# A minibinder against a DUF7793 protein

The starting design was a 94-residue minibinder with four helices, set against a DUF7793 domain-containing protein from Allomuricauda. Its structures were modelled, and every effect on binding described here came from computation rather than experiment.

Target sequence: MKKHVENDMASMWLENEILFFSWKKEVDLDLSIAQRIVGDRLQLQQGKDYPVLCNLNGLRSVEKDAWCYLVGEGSELIKAIALVYSTPLEYALSQYFKKRMSSIPTQVFGEQSEAKEFLLHSN

Starting binder: MKAEEKEAEEEYGFYPKHGGNILGGIPKTPKHREVKRNVMEQIKERFSLEILKEELEEAKEALKIKSPKSEEDREFRENEIKALEEIIKEKEAQ

A model of the two together, with the target as the first chain:
């Protein structure tokens, strides 16, 4: 039973009751990739919901169909989301994503430590 | 979903392949322009001129290295660059 899953687009792992997610380099996220990533996440979670810390570094673009999937079916078993940005474009992406995830507590941070604190207190 | 969020999605003028990145979006209405303007103001406030210029150069270099997938993709990337240029120009004037 794996605590860490990695493919050519992303890596994700469980640590201290948080699901951490990071992108590989220069990912253009389409529906197919989104479905594969969600499948891997659900397998890692083994039926338990988790707060998710998503580092946006490496994510370059997201197709509309992928967005629709992620905010709907693809958000299964997520308690809360903390998005961590490093760049102006990642910030812009995070603001749109936050507005789309209205059914799940979602916040945006410039540092991972603040993101972790948010997720632990939301538990 | 809140009605305000659905309206924002419909009013952002997204290209099919670039959902969620407001900087590259083409505003179709005064409301779309206001939303994009607000995000640009937040970026101008939060990021140093040095970081903004680095991001601009990376965006320009990426366009030269990786061929756009479509005319829509090329326009989207060019709009990102134009938005960053505008932010930088305004920050330099402060």
């Amino acid at each position: 039973m794996k605590k860490h899953v990695e493919n050519d687009m992303a890596s994700m792992w469980l640590e201290n009751e948080i699901l951490f997610f990071s992108w590989k380099k220069e990912v253009d996220l389409d529906l197919s990739i989104a479905q594969r990533i969600v499948g891997d996440r659900l397998q890692l979670q083994q039926g338990k919901d988790y707060p998710v810390l998503c580092n946006l570094n490496g994510l370059r673009s997201v197709e509309k169909d992928a967005w629709c999937y992620l905010v709907g079916e693809g958000s299964e078993l997520i308690k809360a989301i903390a998005l961590v940005y490093s760049t102006p474009l990642e910030y812009a992406l995070s603001q749109y994503f936050k507005k789309r995830m209205s059914s799940i507590p979602t916040q945006v941070f410039g540092e991972q430590s603040e993101a972790k604190e948010f997720l632990l207190h939301s538990n | 979903m809140k009605a305000e969020e659905k309206e924002a999605e419909e009013e952002y003028g997204f290209y099919p392949k670039h959902g969620g990145n407001i900087l590259g979006g083409i505003p179709k209405t005064p409301k779309h322009r206001e939303v994009k303007r607000n995000v640009m103001e937040q970026i101008k406030e939060r990021f140093s001129l040095e970081i903004l210029k680095e991001e601009l150069e990376e965006a320009k270099e990426a366009l030269k290295i990786k061929s756009p997938k479509s005319e829509e993709d090329r326009e989207f990337r060019e709009n990102e660059i134009k938005a960053l240029e505008e932010i930088i120009k305004e920050k330099e004037a402060q």

The binder's second and third helices, with Phe47 between them, gathered around target Pro88 and Tyr91. The long loop after its first helix lay along target Val62, Trp67 and Tyr96. Binder Glu9 formed a salt bridge with target Lys64, while binder Lys66 and Lys69 paired with target Asp28.

All edits were made in the binder, and each mutant was compared with the reference, the best design up to that point.

## The long loop and its neighbors

The first mutant combined Ile22→Pro and Arg46→Lys. Ile22 had rested against target Tyr96, and Arg46 had lain against target Tyr91 and hydrogen-bonded to it. The predicted effect was positive, and this became the reference. Pro22 met target Ala92, Lys46 kept only its packing with Tyr91, and binder Asn21 reached target Leu93, although Lys66 lost its salt bridge. Proline may have stiffened the loop in a useful shape, but neither edit was tested alone.

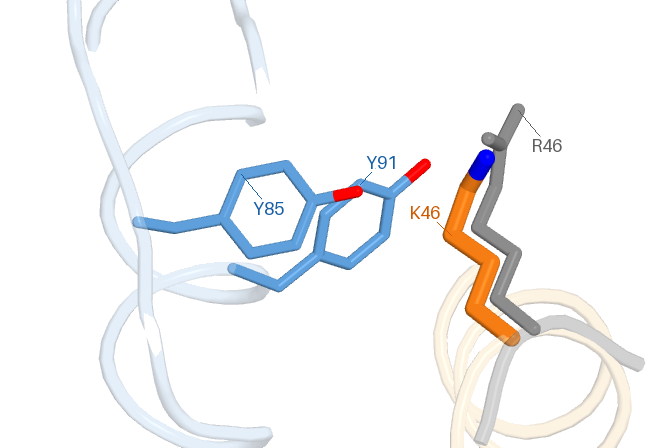
Arg46→Lys beside target Tyr85 and Tyr91, with the old side chain in gray, the new one in orange and target residues in blue. Each close-up shows one of several predicted models, with close polar atoms joined by dashes; the text goes by what most predictions agree on, which may be fewer bonds.

Next came Lys17→Tyr and Glu58→Lys. Lys17 had shared a backbone hydrogen bond with target Lys64, while Glu58 had no lasting partner. The mutant outperformed the reference in silico and replaced it. Neither new residue held a steady contact, but binder Lys66 regained target Asp28, so the benefit may have been indirect.

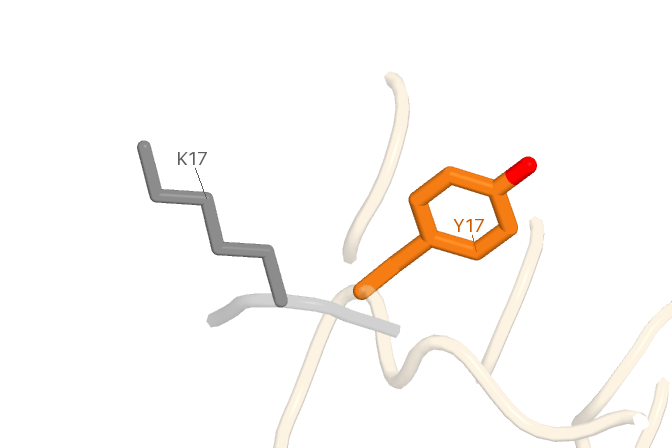
Lys17→Tyr, with the old binder overlaid on the new pose and no target residue near enough to draw.

Glu7→Lys and Phe14→Tyr changed one residue without stable contacts and another that leaned on target Tyr96. The pair was predicted to be neutral and was not kept. Neither replacement engaged the target, but binder Pro16 now met Tyr96, perhaps compensating.

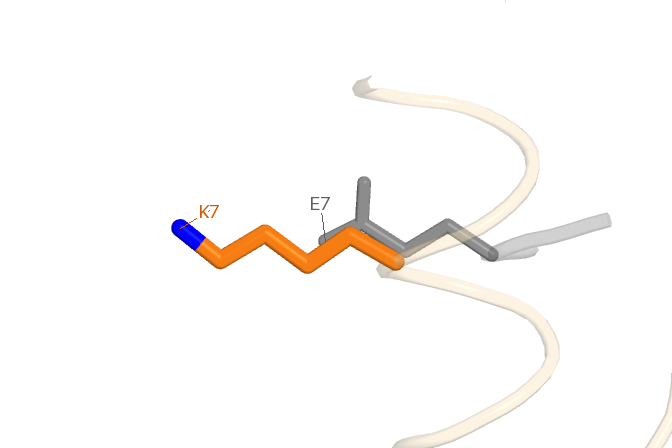
Edit Glu7→Lys, with no target residue close enough to show.

Phe14→Met removed the same ring from target Tyr96, alongside Pro16→Ile at a residue that grazed target Lys64. Predicted binding was about the same, so the reference stayed. Met14 found no steady partner, while Ile16 touched both Lys64 and Tyr96. The phenylalanine seemed dispensable, at least with a neighbor covering Tyr96.

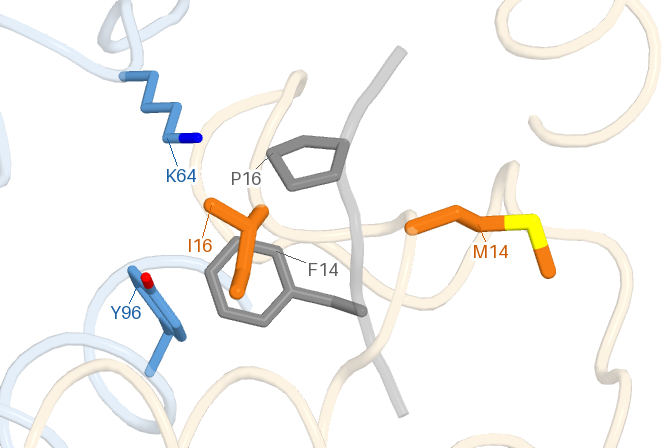
Pro16→Ile and Phe14→Met near target Lys64 and Tyr96, with the old binder overlaid on the new pose.

## Around target Pro88

Tyr15→His was paired with Phe47→Gln. Tyr15 had hydrogen-bonded to target Lys64, and Phe47 had nestled among target Tyr85, Thr87, Pro88 and Tyr91. This mutant was predicted to bind far worse. It could not be placed reliably on the target, leaving no new contacts to read. A polar amide plausibly suited that largely hydrophobic patch poorly, though His15 may have contributed.

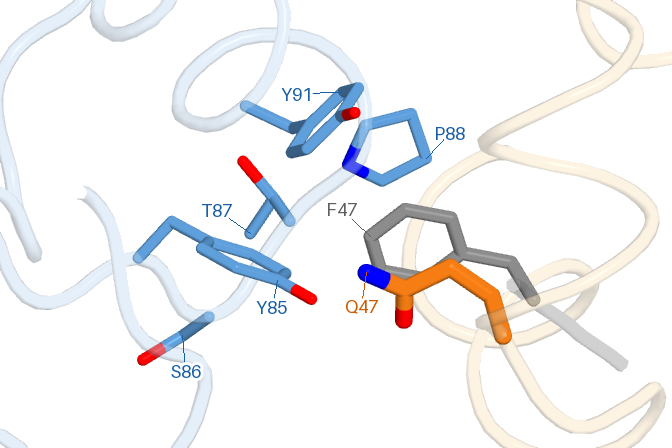
Phe47→Gln among target Tyr85, Thr87, Pro88 and Tyr91.

In the mutant with Glu4→Arg and Glu55→Ala, the old residues had brushed target Arg100 and rested on target Pro88, respectively. The predicted effect was negative. Ala55 still touched Pro88, but the binder adopted a different pose, with Arg4 skimming target Lys25 and Glu26. That rearrangement made either edit hard to blame.

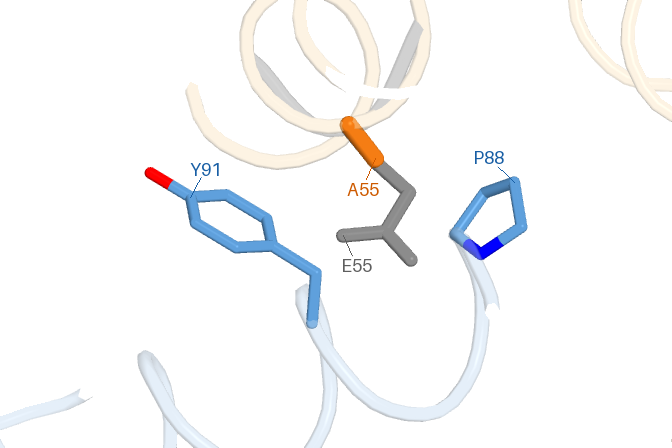
Glu55→Ala near target Pro88 and Tyr91, with the old binder overlaid on the new pose.

Pro16→Ile returned, this time with Phe47→Met, altering the light touch on target Lys64 and the ring beside target Tyr91. The combination underperformed in silico. Ile16 reached target Lys64, Trp67 and Tyr96. Met47 kept its other partners but missed Tyr91, and binder Ile51 and Leu52 came off target Pro88. Since Ile16 had been tolerated earlier, methionine was the likelier cause, perhaps because a flexible chain filled the site less well than a flat ring.

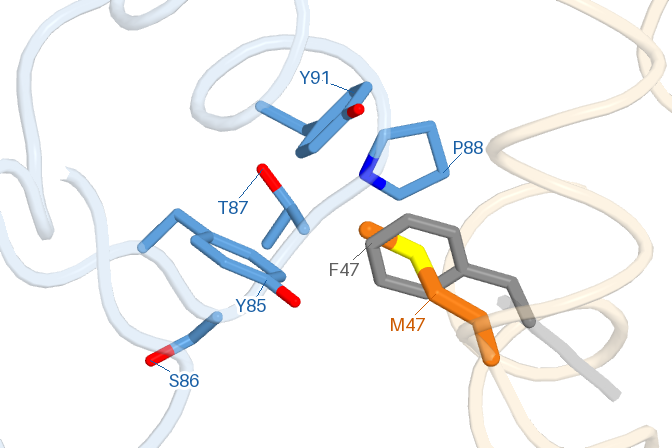
Phe47→Met among target Tyr85, Thr87, Pro88 and Tyr91.

## Helix positions off the contact surface

Val35→Ala and Glu57→Lys changed residues in the second and third helices that had no steady hold on the target. The mutant was predicted to bind better and became the reference. The new side chains also stayed out of contact, but binder Tyr15 settled against target Trp67 and Tyr96, and binder Tyr17 against target Lys64. The edits may have subtly changed how the fold presented its loop.

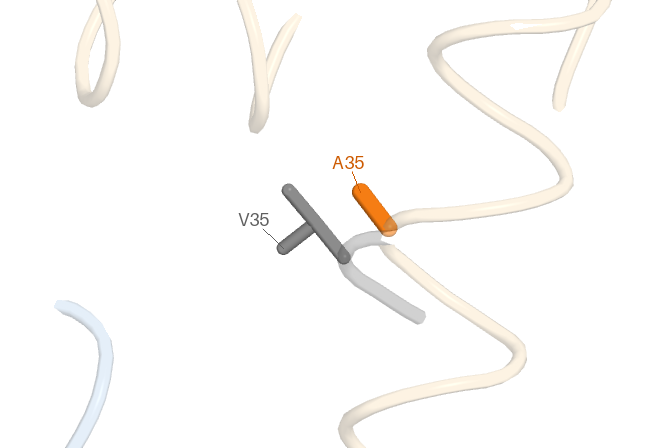
Edit Val35→Ala, with no target residue close enough to show.

His32→Gln and Asn38→Lys, both in the second helix, likewise replaced residues without lasting target contacts. Their predicted effect was negligible, and they were dropped. Neither newcomer gained a partner, consistent with positions that mattered little to the interface.

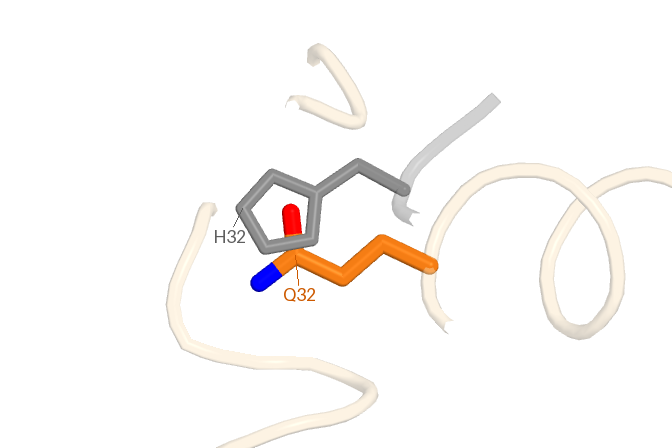
Edit His32→Gln, with no target residue close enough to show.

## The first helix and the start of the loop

Glu10→Gln and Glu11→Ile removed adjacent acids. Glu10 had no steady partner, while Glu11 formed a salt bridge with target Lys99. The pair was predicted to be deleterious. Neither replacement engaged the target, and binder Tyr17 left target Lys64, which paired with binder Glu9. Isoleucine's inability to balance the charge of Lys99 was a likely cost.

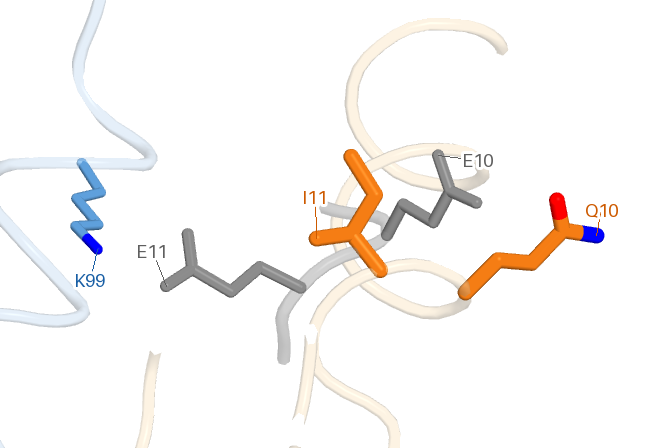
Glu11→Ile and Glu10→Gln near target Lys99.

Glu11→Ile was then combined with Pro16→Ala, changing the partner of target Lys99 and the proline at the edge of target Lys64. Here the predicted effect was strongly negative. Ile11 again lacked a partner. Ala16 touched target Tyr96, but binder Tyr15 lost target Trp67, Asn21 lost its hydrogen bond to the backbone of target Leu89, and Pro22 left target Leu93. A looser loop may have compounded the missing salt bridge.

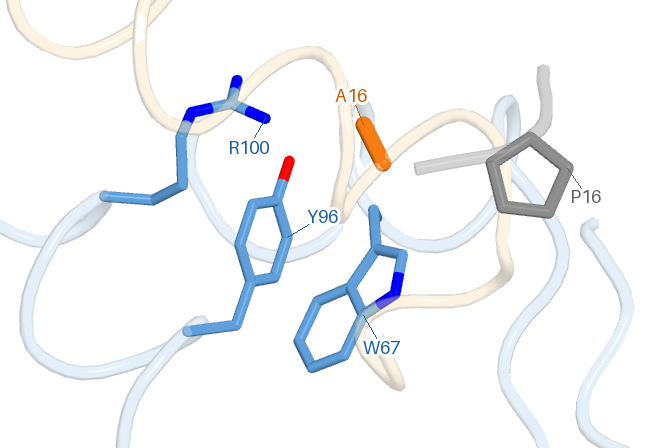
Pro16→Ala near target Trp67, Tyr96 and Arg100, with the old binder overlaid on the new pose.

Another mutant joined Pro16→Ala, beside target Lys64, to Ile51→Thr, at a residue resting on target Pro88. It underperformed the reference in silico. Ala16 met target Tyr96 and Thr51 kept Pro88, yet binder Tyr15 again lost target Trp67, and Asn21 its bond to target Leu89. The recurrence suggested that alanine unsettled the loop, although the more polar threonine could have cost something too.

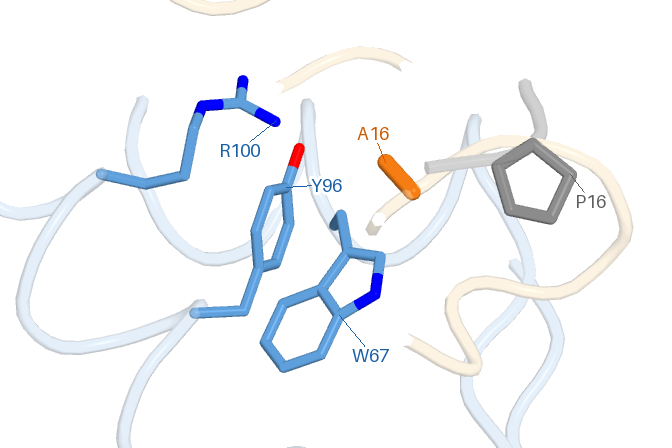
Pro16→Ala beside target Trp67, Tyr96 and Arg100, with the old binder superposed on the new pose.

Pro16→Ala and Pro30→Glu replaced the proline grazing target Lys64 and one in the second helix with no steady contact. Much worse binding was predicted. Ala16 touched target Tyr96 and Glu30 found no partner, while the pose shifted and binder Glu11, Tyr15 and Tyr17 lost their respective contacts with target Lys99, Trp67 and Lys64. Both prolines may have helped shape the binder. Because isoleucine had been tolerated at 16, bulk there might substitute for rigidity.

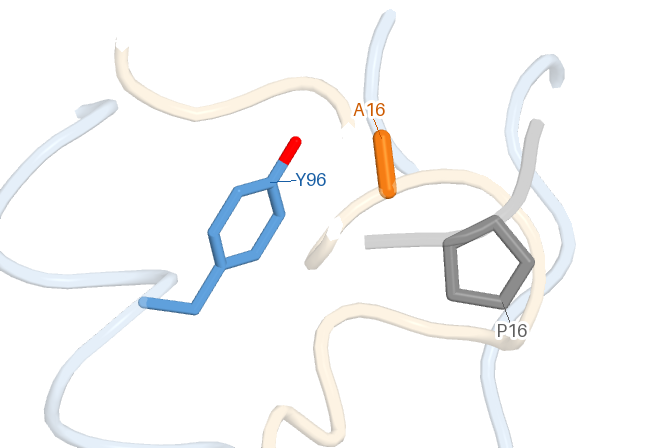
Pro16→Ala near target Tyr96, with the old binder overlaid on the new pose.

Glu9→Met came with Tyr15→Lys. Glu9 had formed a salt bridge with target Arg100. Tyr15 had lain against target Trp67 and Tyr96, hydrogen-bonding to Trp67 and the backbone of target Val62. The mutant was predicted to bind worse. Met9 reached target Lys64, Trp67 and Tyr96, but Lys15 only skimmed Lys64, a like charge. Methionine's packing apparently could not repay the lost ring and polar bonds.

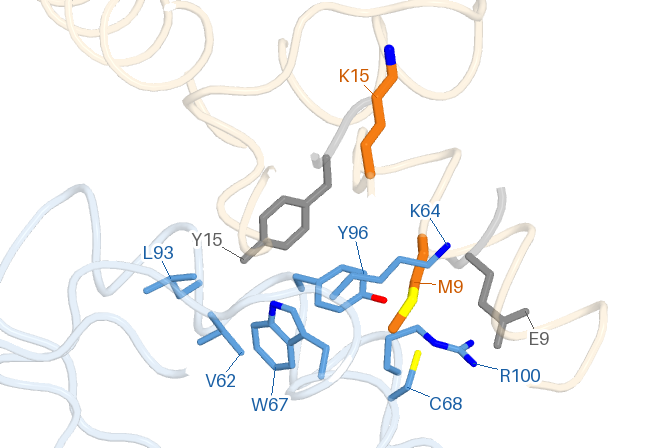
Glu9→Met and Tyr15→Lys near target Val62, Lys64, Trp67, Tyr96 and Arg100.

Tyr15→Glu removed that same ring from target Trp67 and Tyr96, while Lys66→Asp reversed the charge paired with target Asp28. The predicted effect was negative. Glu15 formed a salt bridge with target Lys64, and Asp66 with target Arg60, but binder Gly20 and Asn21 lost their hydrogen bonds to the backbones of target Val62 and Leu89. Exposed charge pairs were probably a poor trade for a well-seated loop.

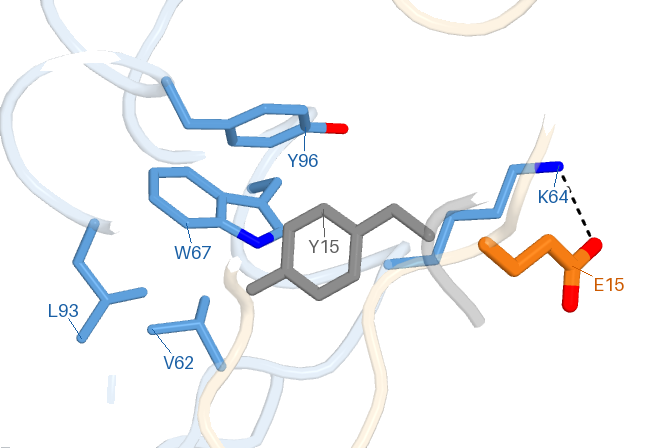
Tyr15→Glu near target Val62, Lys64, Trp67, Leu93 and Tyr96.

## Around target Leu89

Glu5→Asp shortened a residue that brushed target Arg100, and Glu80→Arg replaced one lying against target Leu89. Together they were predicted to be deleterious. Asp5 held no contact and Arg80 kept Leu89, but binder Tyr15 and Tyr17 lost their packing against the target. Extra positive charge near target Arg60 may have been unfavorable, though the local contacts did not explain the changes in the loop.

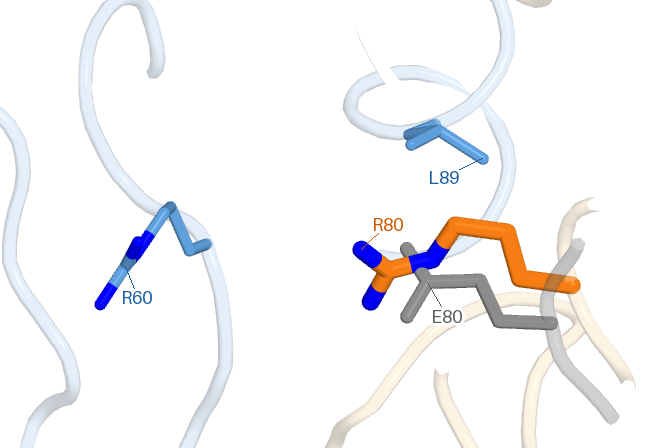
Glu80→Arg near target Arg60 and Leu89.

Glu11→Tyr accompanied Glu55→Lys. Glu11 had paired with target Lys99, while Glu55 had rested against target Pro88 and Leu89 and hydrogen-bonded to the Leu89 backbone. The mutant underperformed severely in silico, and no trustworthy binding arrangement emerged. A carboxylate can accept a hydrogen bond from a backbone NH at the start of a helix, which lysine's amine cannot. Losing both that bond and the Lys99 pairing may have been too much.

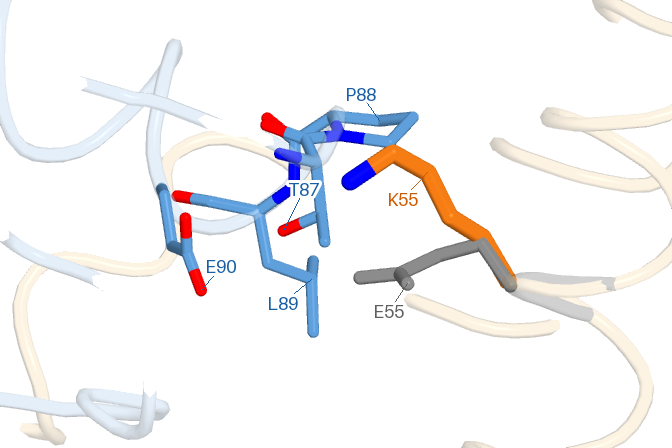
Glu55→Lys near target Thr87, Pro88, Leu89 and Glu90, with the mutant overlaid on the earlier design's pose.

## What this target wants

The best design carried Lys17→Tyr, Ile22→Pro, Val35→Ala, Arg46→Lys, Glu57→Lys and Glu58→Lys. It was predicted to bind far better than the starting design, with a confidently modelled interface.

Final binder: MKAEEKEAEEEYGFYPYHGGNPLGGIPKTPKHREAKRNVMEQIKEKFSLEILKEELKKAKEALKIKSPKSEEDREFRENEIKALEEIIKEKEAQ

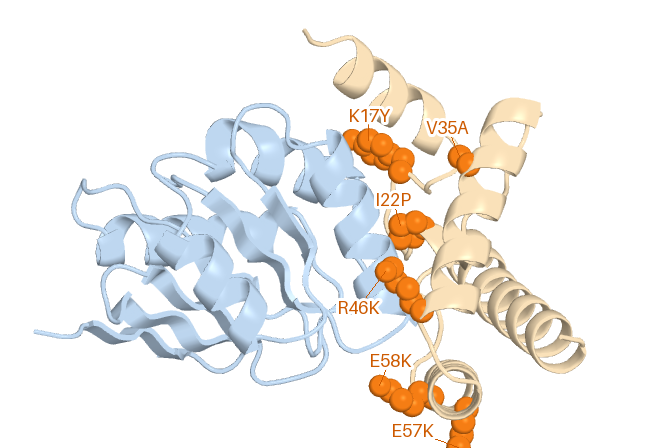
The final complex, with the target in pale blue, the binder in pale orange and side chains that differ from the start as orange spheres.

The predictions favored covering two neighboring patches. Around target Pro88 and Tyr91, they preferred an aromatic ring at binder position 47, supported by hydrophobic Ile43, Ile51 and Leu52, with Glu55 bonding to the backbone of target Leu89. Around target Trp67 and Tyr96, they favored tyrosine at binder position 15, which offered both a ring and hydrogen bonds. Its loop was held by Gly20, Asn21 and Pro22, with proline or possibly a bulky residue at 16. At the rim, they favored acids at binder positions 9 and 11 facing target Arg100 and Lys99, and lysine at 66 facing target Asp28.

Since edits came in pairs, these preferences were inferences. On that footing, the predictions argued against replacing the rings at 15 and 47 with polar or flexible side chains, removing the acids at 11 and 55, or shrinking 16 to alanine. They also favored exploring positions outside the interface, where edits sometimes accompanied a better-seated loop.